The target is a CENP-V/GFA domain-containing protein from Alphaproteobacteria.

Target sequence: MKGSCACGQVQVETRGEPYRVGVCHCMTCRKAHGAPFNFYAVFPPEAVTVSGEVIAFASTEKVRRFSCRNCGAPIYSTYFREDEFYVHPGSFDEIGAFTPTYELWTKRREPWLPAFPTCVSQFPESRQKWTRREPE

Starting antibody Fv, with heavy (HC) and light (LC) chains each numbered sequentially: VH: QVQLVQSGAEVKKPGASVKVSCKASGYYFLSYDMNWVRQAPRQGLEWMGMIIPPNGKTRYAQKFKDRVTMTRDTSTSTVYMELSSLRSEDTAVYYCARVDVKTPIYAAAYWGQGTLVTVSS VL: DIVMTQTPLSLSVTPGQPASISCRSSESLETEYGANSLYWYLHKPGQPPQLLIYLSKRRVSGVPDRFSGSGSGTDFTLKISRVEAEDVGVYYCMQPSYEADTFGGGTKVEIK

All structures and binding outcomes here are computed predictions, not measurements.

## HC position 33

What happens on changing HC aspartate 33 to serine?

Predicted affinity decreases sharply. In CDR-H1, Asp33 forms a salt bridge with target Arg64, which neutral serine cannot do. That loss is a plausible cause, though the mutant cannot be placed reliably on the target. The start remains the working design.

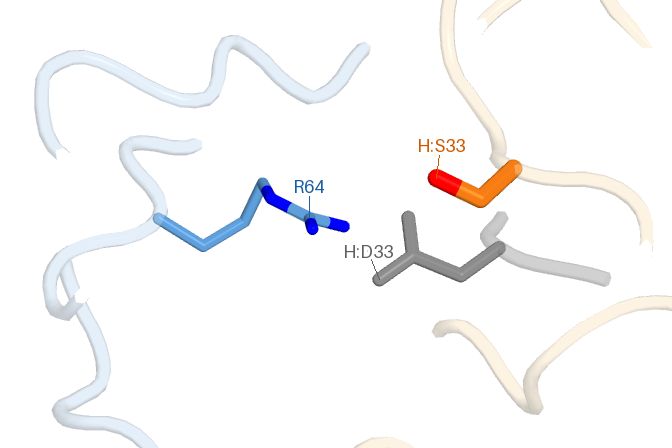
HC aspartate 33 to serine beside target Arg64, with the old side chain gray, the new one orange and the target blue. Throughout, dashed lines are the polar contacts of just the one model drawn; the text counts only contacts that most of the models share.

## LC position 35

How does LC alanine 35 to lysine fare?

It ranks far lower and is dropped. Ala35 in CDR-L1 only grazes target Arg81, Glu82, Asp83 and Arg132. A long, positive side chain may crowd this spot or repel the arginines, but the modelled complex is too uncertain to say.

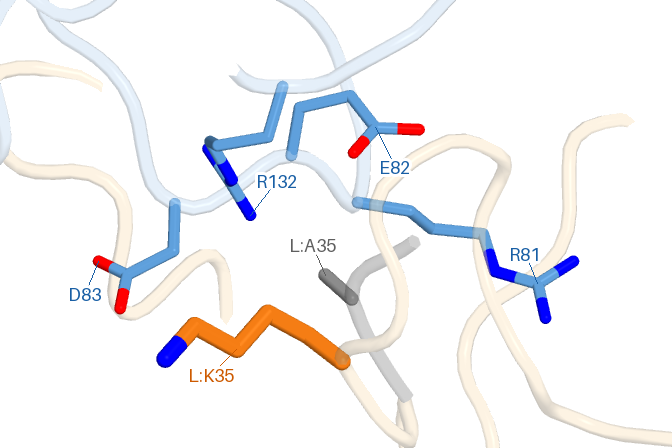
LC alanine 35 to lysine, with target Arg81, Glu82, Asp83 and Arg132.

## LC position 58

What does LC arginine 58 to glycine do?

It is predicted to weaken binding, so arginine stays. Arg58 in CDR-L2 rests against target Pro45 and forms salt bridges with Glu46 and Asp83. Glycine has no side chain to offer this acidic patch, and no dependable binding arrangement emerges.

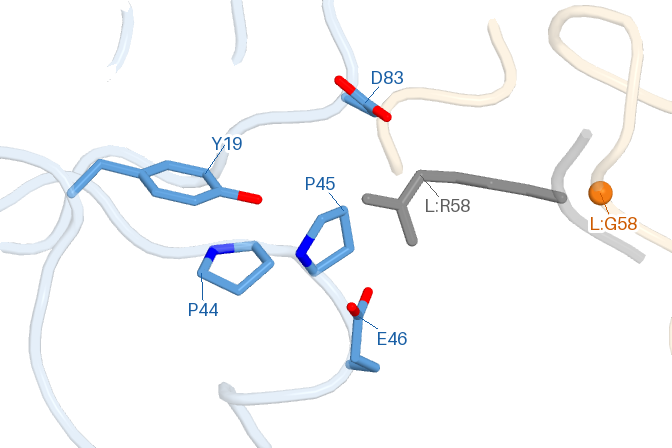
LC arginine 58 to glycine, with target Pro45, Glu46 and Asp83.

## LC position 98

What about LC tyrosine 98 to leucine?

This mutant comes out ahead in the prediction and becomes the working design. In CDR-L3, leucine keeps tyrosine's packing against target Lys62 and Phe80 and also reaches Glu61. A smaller hydrophobic side chain apparently suffices beside that phenylalanine.

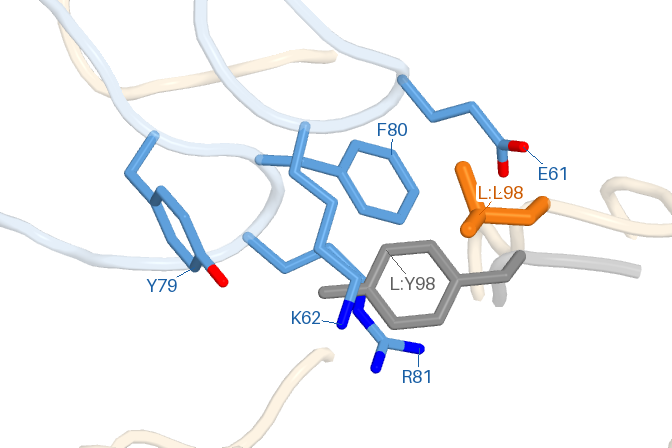
LC tyrosine 98 to leucine, with target Glu61, Lys62 and Phe80.

## HC 33 and LC 97

How does HC aspartate 33 to arginine combine with LC serine 97 to phenylalanine?

The pair is computed to be strongly unfavorable, and neither is kept. Arginine puts a positive charge where aspartate paired with target Arg64. Phenylalanine adds bulk in CDR-L3, where serine just brushes target Phe80 and Arg81. Repulsion or crowding could be responsible, but there is no trustworthy model of the complex.

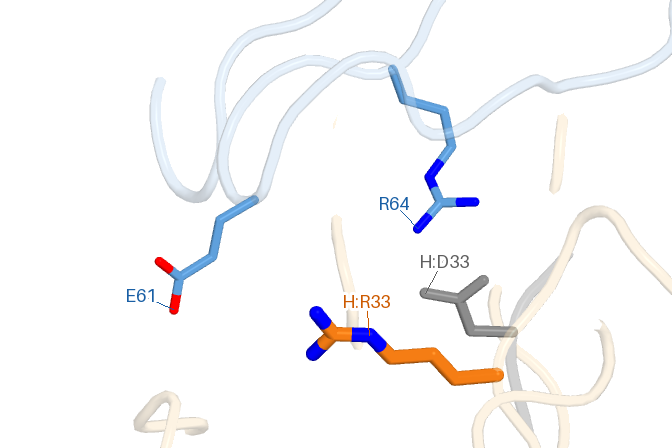
HC aspartate 33 to arginine, with target Glu61 and Arg64.

## LC position 33

What follows from changing LC tyrosine 33 to alanine?

Predicted affinity is about unchanged, and the working design stands. Alanine gives up the CDR-L1 ring's packing against target Tyr79, Glu82, Glu84 and Trp130. Its backbone still hydrogen-bonds to target Glu82 and now also to Arg132, suggesting that the ring matters less than its contacts imply.

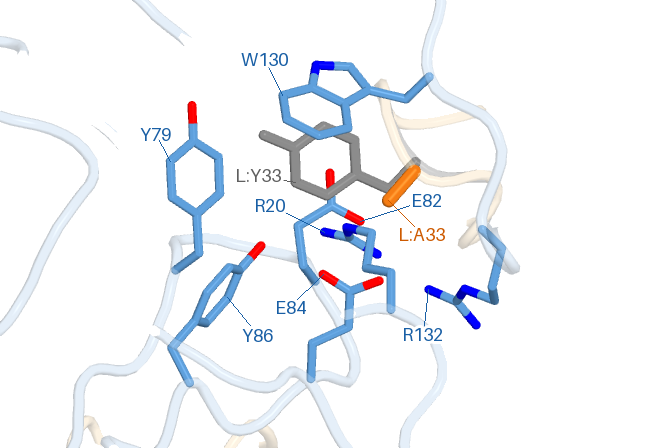
LC tyrosine 33 to alanine, with target Tyr79, Glu82, Trp130 and Arg132.

## LC 33 and LC 96

What about LC tyrosine 33 to arginine with LC proline 96 to valine?

Predicted affinity increases, and both enter the working design. Arg33 retains the backbone bond to target Glu82 and lies against Tyr79, Glu82 and Trp130, despite the like charge of nearby Arg20. In CDR-L3, Val96 preserves proline's packing with target Phe80 and Arg81 and its backbone bond to Arg81.

Elsewhere, HC Tyr106 loses packing with target Thr78 but gains a hydrogen bond to the Tyr79 backbone, and LC Ser37 gains one to target Arg81. The loops may settle better, though neither substitution can be credited alone.

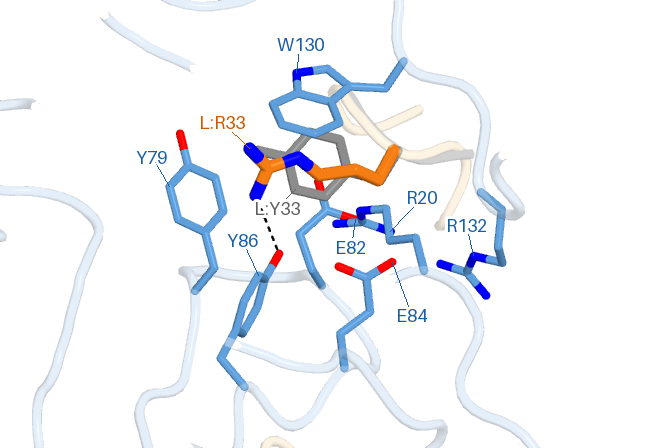
LC tyrosine 33 to arginine, with target Arg20, Tyr79, Glu82 and Trp130.

## HC position 106

Where does HC tyrosine 106 to histidine rank?

It ranks about level and is not adopted. In CDR-H3, histidine keeps the hydrogen bond to the target Tyr79 backbone and the contact with Phe80 and Arg81. It loses packing against target Tyr79 but bonds to the Glu82 backbone, so another polar ring seems able to serve.

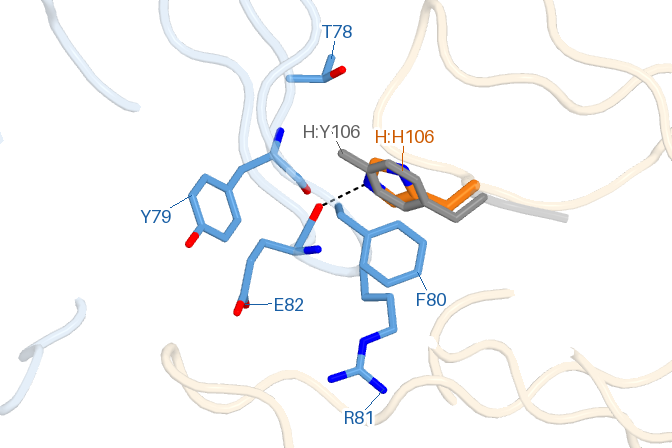
HC tyrosine 106 to histidine, with target Tyr79, Phe80, Arg81 and Glu82.

## HC 106 and LC 31

How do HC tyrosine 106 to methionine and LC threonine 31 to glutamine fare together?

They come out behind in the prediction and are discarded. Of tyrosine's contacts, methionine retains only target Phe80. In CDR-L1, Gln31 hydrogen-bonds to target Arg81 but gives up threonine's bond and packing with Glu82. Either change could contribute.

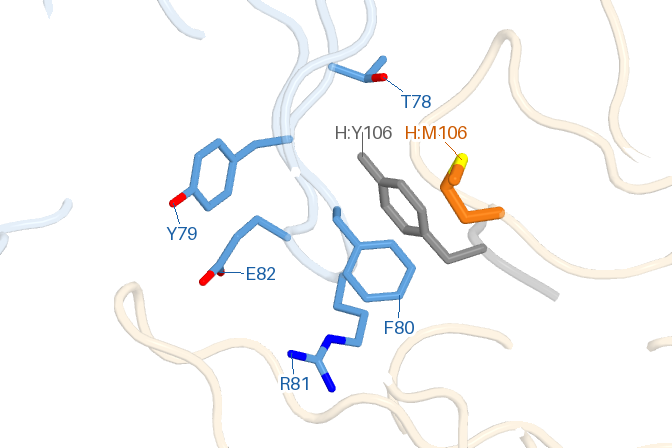
HC tyrosine 106 to methionine, with target Tyr79, Phe80 and Arg81.

## LC position 37

What is the effect of LC serine 37 to threonine?

Predicted affinity decreases, so serine stays. Both residues touch and hydrogen-bond to target Arg81 from CDR-L1, leaving no local explanation. The added methyl may shift the fit, since HC Val101 loses its packing with target Arg64 and its backbone bond to Thr78.

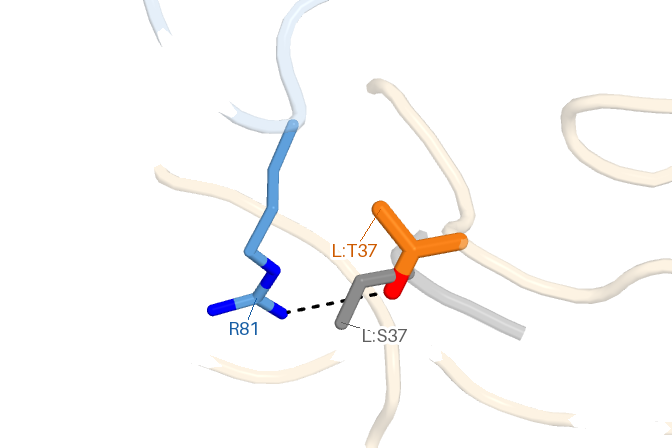
LC serine 37 to threonine, with target Arg81.

## HC position 102

What comes of HC lysine 102 to arginine?

The substitution is computed to be unfavorable and is left out. Like lysine, this CDR-H3 arginine lies against target Val54 and Phe66 and bonds through its backbone to Tyr76. Neighboring HC Val101 loses target Arg64 and Thr78, so the larger charged group may displace the loop.

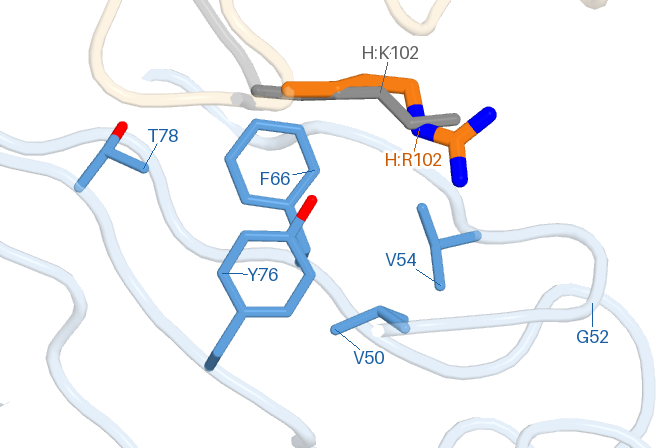
HC lysine 102 to arginine, with target Val54, Phe66 and Tyr76.

## Methionine at HC 106

How does HC tyrosine 106 to methionine do alone?

It ranks lower, and tyrosine remains. Methionine again touches only target Phe80, losing Tyr79 and Arg81. This substitution is thus enough for a predicted loss, probably because a flexible, nonpolar chain replaces neither the ring's broad face nor its hydrogen bond.

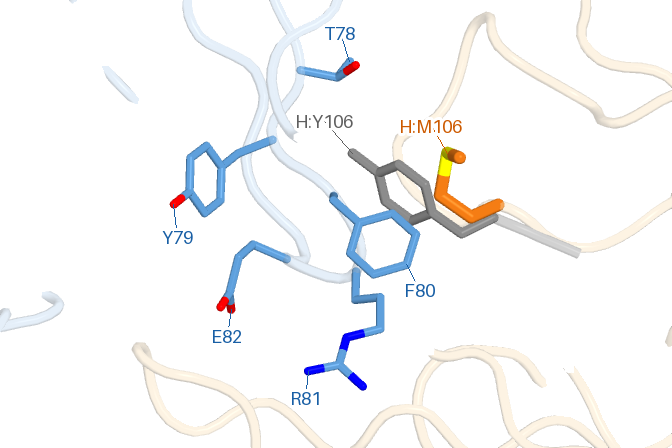
HC tyrosine 106 to methionine, beside target Thr78 through Glu82.

## Glutamine at LC 37

And LC serine 37 to glutamine?

It is predicted to weaken binding greatly and is set aside. Glutamine still lies against target Arg81, but its hydrogen bond moves to that residue's backbone. HC Val101 loses the same contacts as in the threonine mutant, suggesting little room beyond serine.

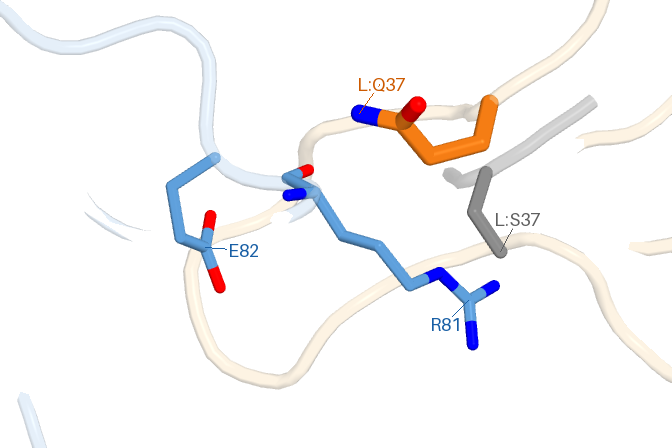
LC serine 37 to glutamine, with target Arg81 and Glu82.

## HC 31 and HC 104

What results from HC serine 31 to arginine plus HC proline 104 to alanine?

The mutant comes out behind in the prediction and is not kept. In CDR-H1, Arg31 trades serine's hydrogen bond to the target Val54 backbone for contact with Ala56. In CDR-H3, Ala104 keeps target Thr78 and Phe85 but loses Pro45. HC Tyr106 also loses its bond to target Tyr79, perhaps because the loop loosens without proline, though the two effects cannot be separated.

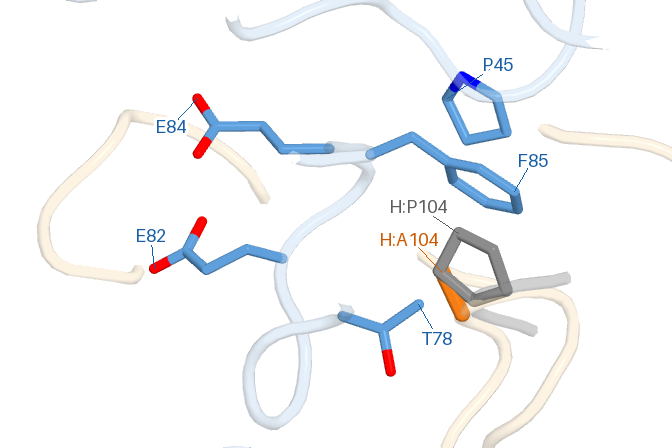
HC proline 104 to alanine, with target Pro45, Thr78 and Phe85.

## HC 28 and HC 102

What about HC tyrosine 28 to histidine with HC lysine 102 to glutamate?

The pair is predicted to strengthen binding and joins the working design. In CDR-H1, His28 keeps target Ile55 but loses Arg69. HC Glu102 loses target Val54 while retaining Phe66 and the backbone bond to Tyr76. HC Tyr106 now reaches target Arg64 and bonds to the backbone of Thr78 instead of Tyr79. The substituted residues' own contacts do not explain the gain, and neither is tested alone.

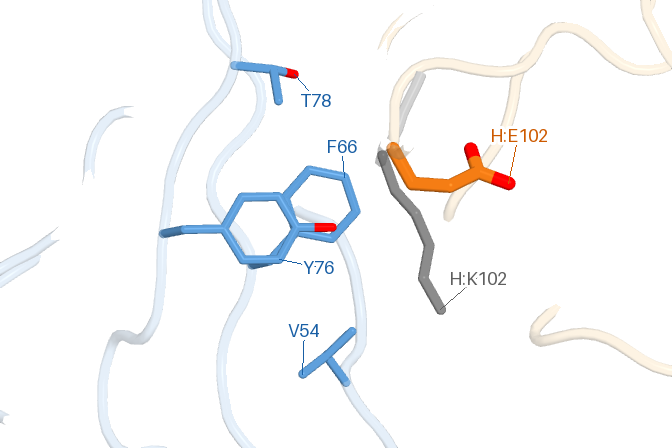
HC lysine 102 to glutamate, with target Val54, Phe66 and Tyr76.

## The resulting design

Which design ranks highest overall?

The last working design does, coming out far ahead of the start with a confidently predicted interface. It carries HC His28 and Glu102 and LC Arg33, Val96 and Leu98.

Final sequence: VH: QVQLVQSGAEVKKPGASVKVSCKASGYHFLSYDMNWVRQAPRQGLEWMGMIIPPNGKTRYAQKFKDRVTMTRDTSTSTVYMELSSLRSEDTAVYYCARVDVETPIYAAAYWGQGTLVTVSS VL: DIVMTQTPLSLSVTPGQPASISCRSSESLETERGANSLYWYLHKPGQPPQLLIYLSKRRVSGVPDRFSGSGSGTDFTLKISRVEAEDVGVYYCMQVSLEADTFGGGTKVEIK

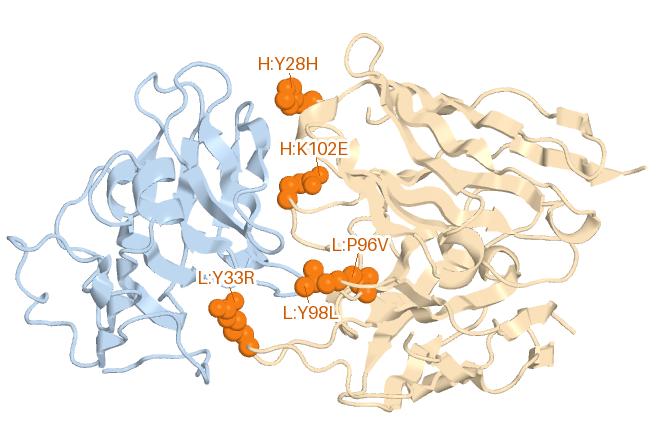
The final complex, with the target pale blue, the binder pale orange and side chains that differ from the start as orange spheres.

What does this target want from a binder?

The predictions favor a close fit around target Thr78 through Asp83: a hydrogen-bonding ring at HC 106, a small serine at LC 37 and leucine over tyrosine at LC 98. They also favor complementary charges, with HC Asp33 facing target Arg64 and LC Arg58 facing target Glu46 and Asp83. Backbone bonds from LC 33, LC 96 and HC 102 survive side-chain changes, but LC Arg33 with Val96, and HC His28 with Glu102, are supported only as pairs.

The predictions disfavor removing those salt bridges, enlarging LC 37, or replacing HC Ser31 and Pro104 together with arginine and alanine. They also argue against lysine at LC 35, arginine at HC 102 and methionine at HC 106.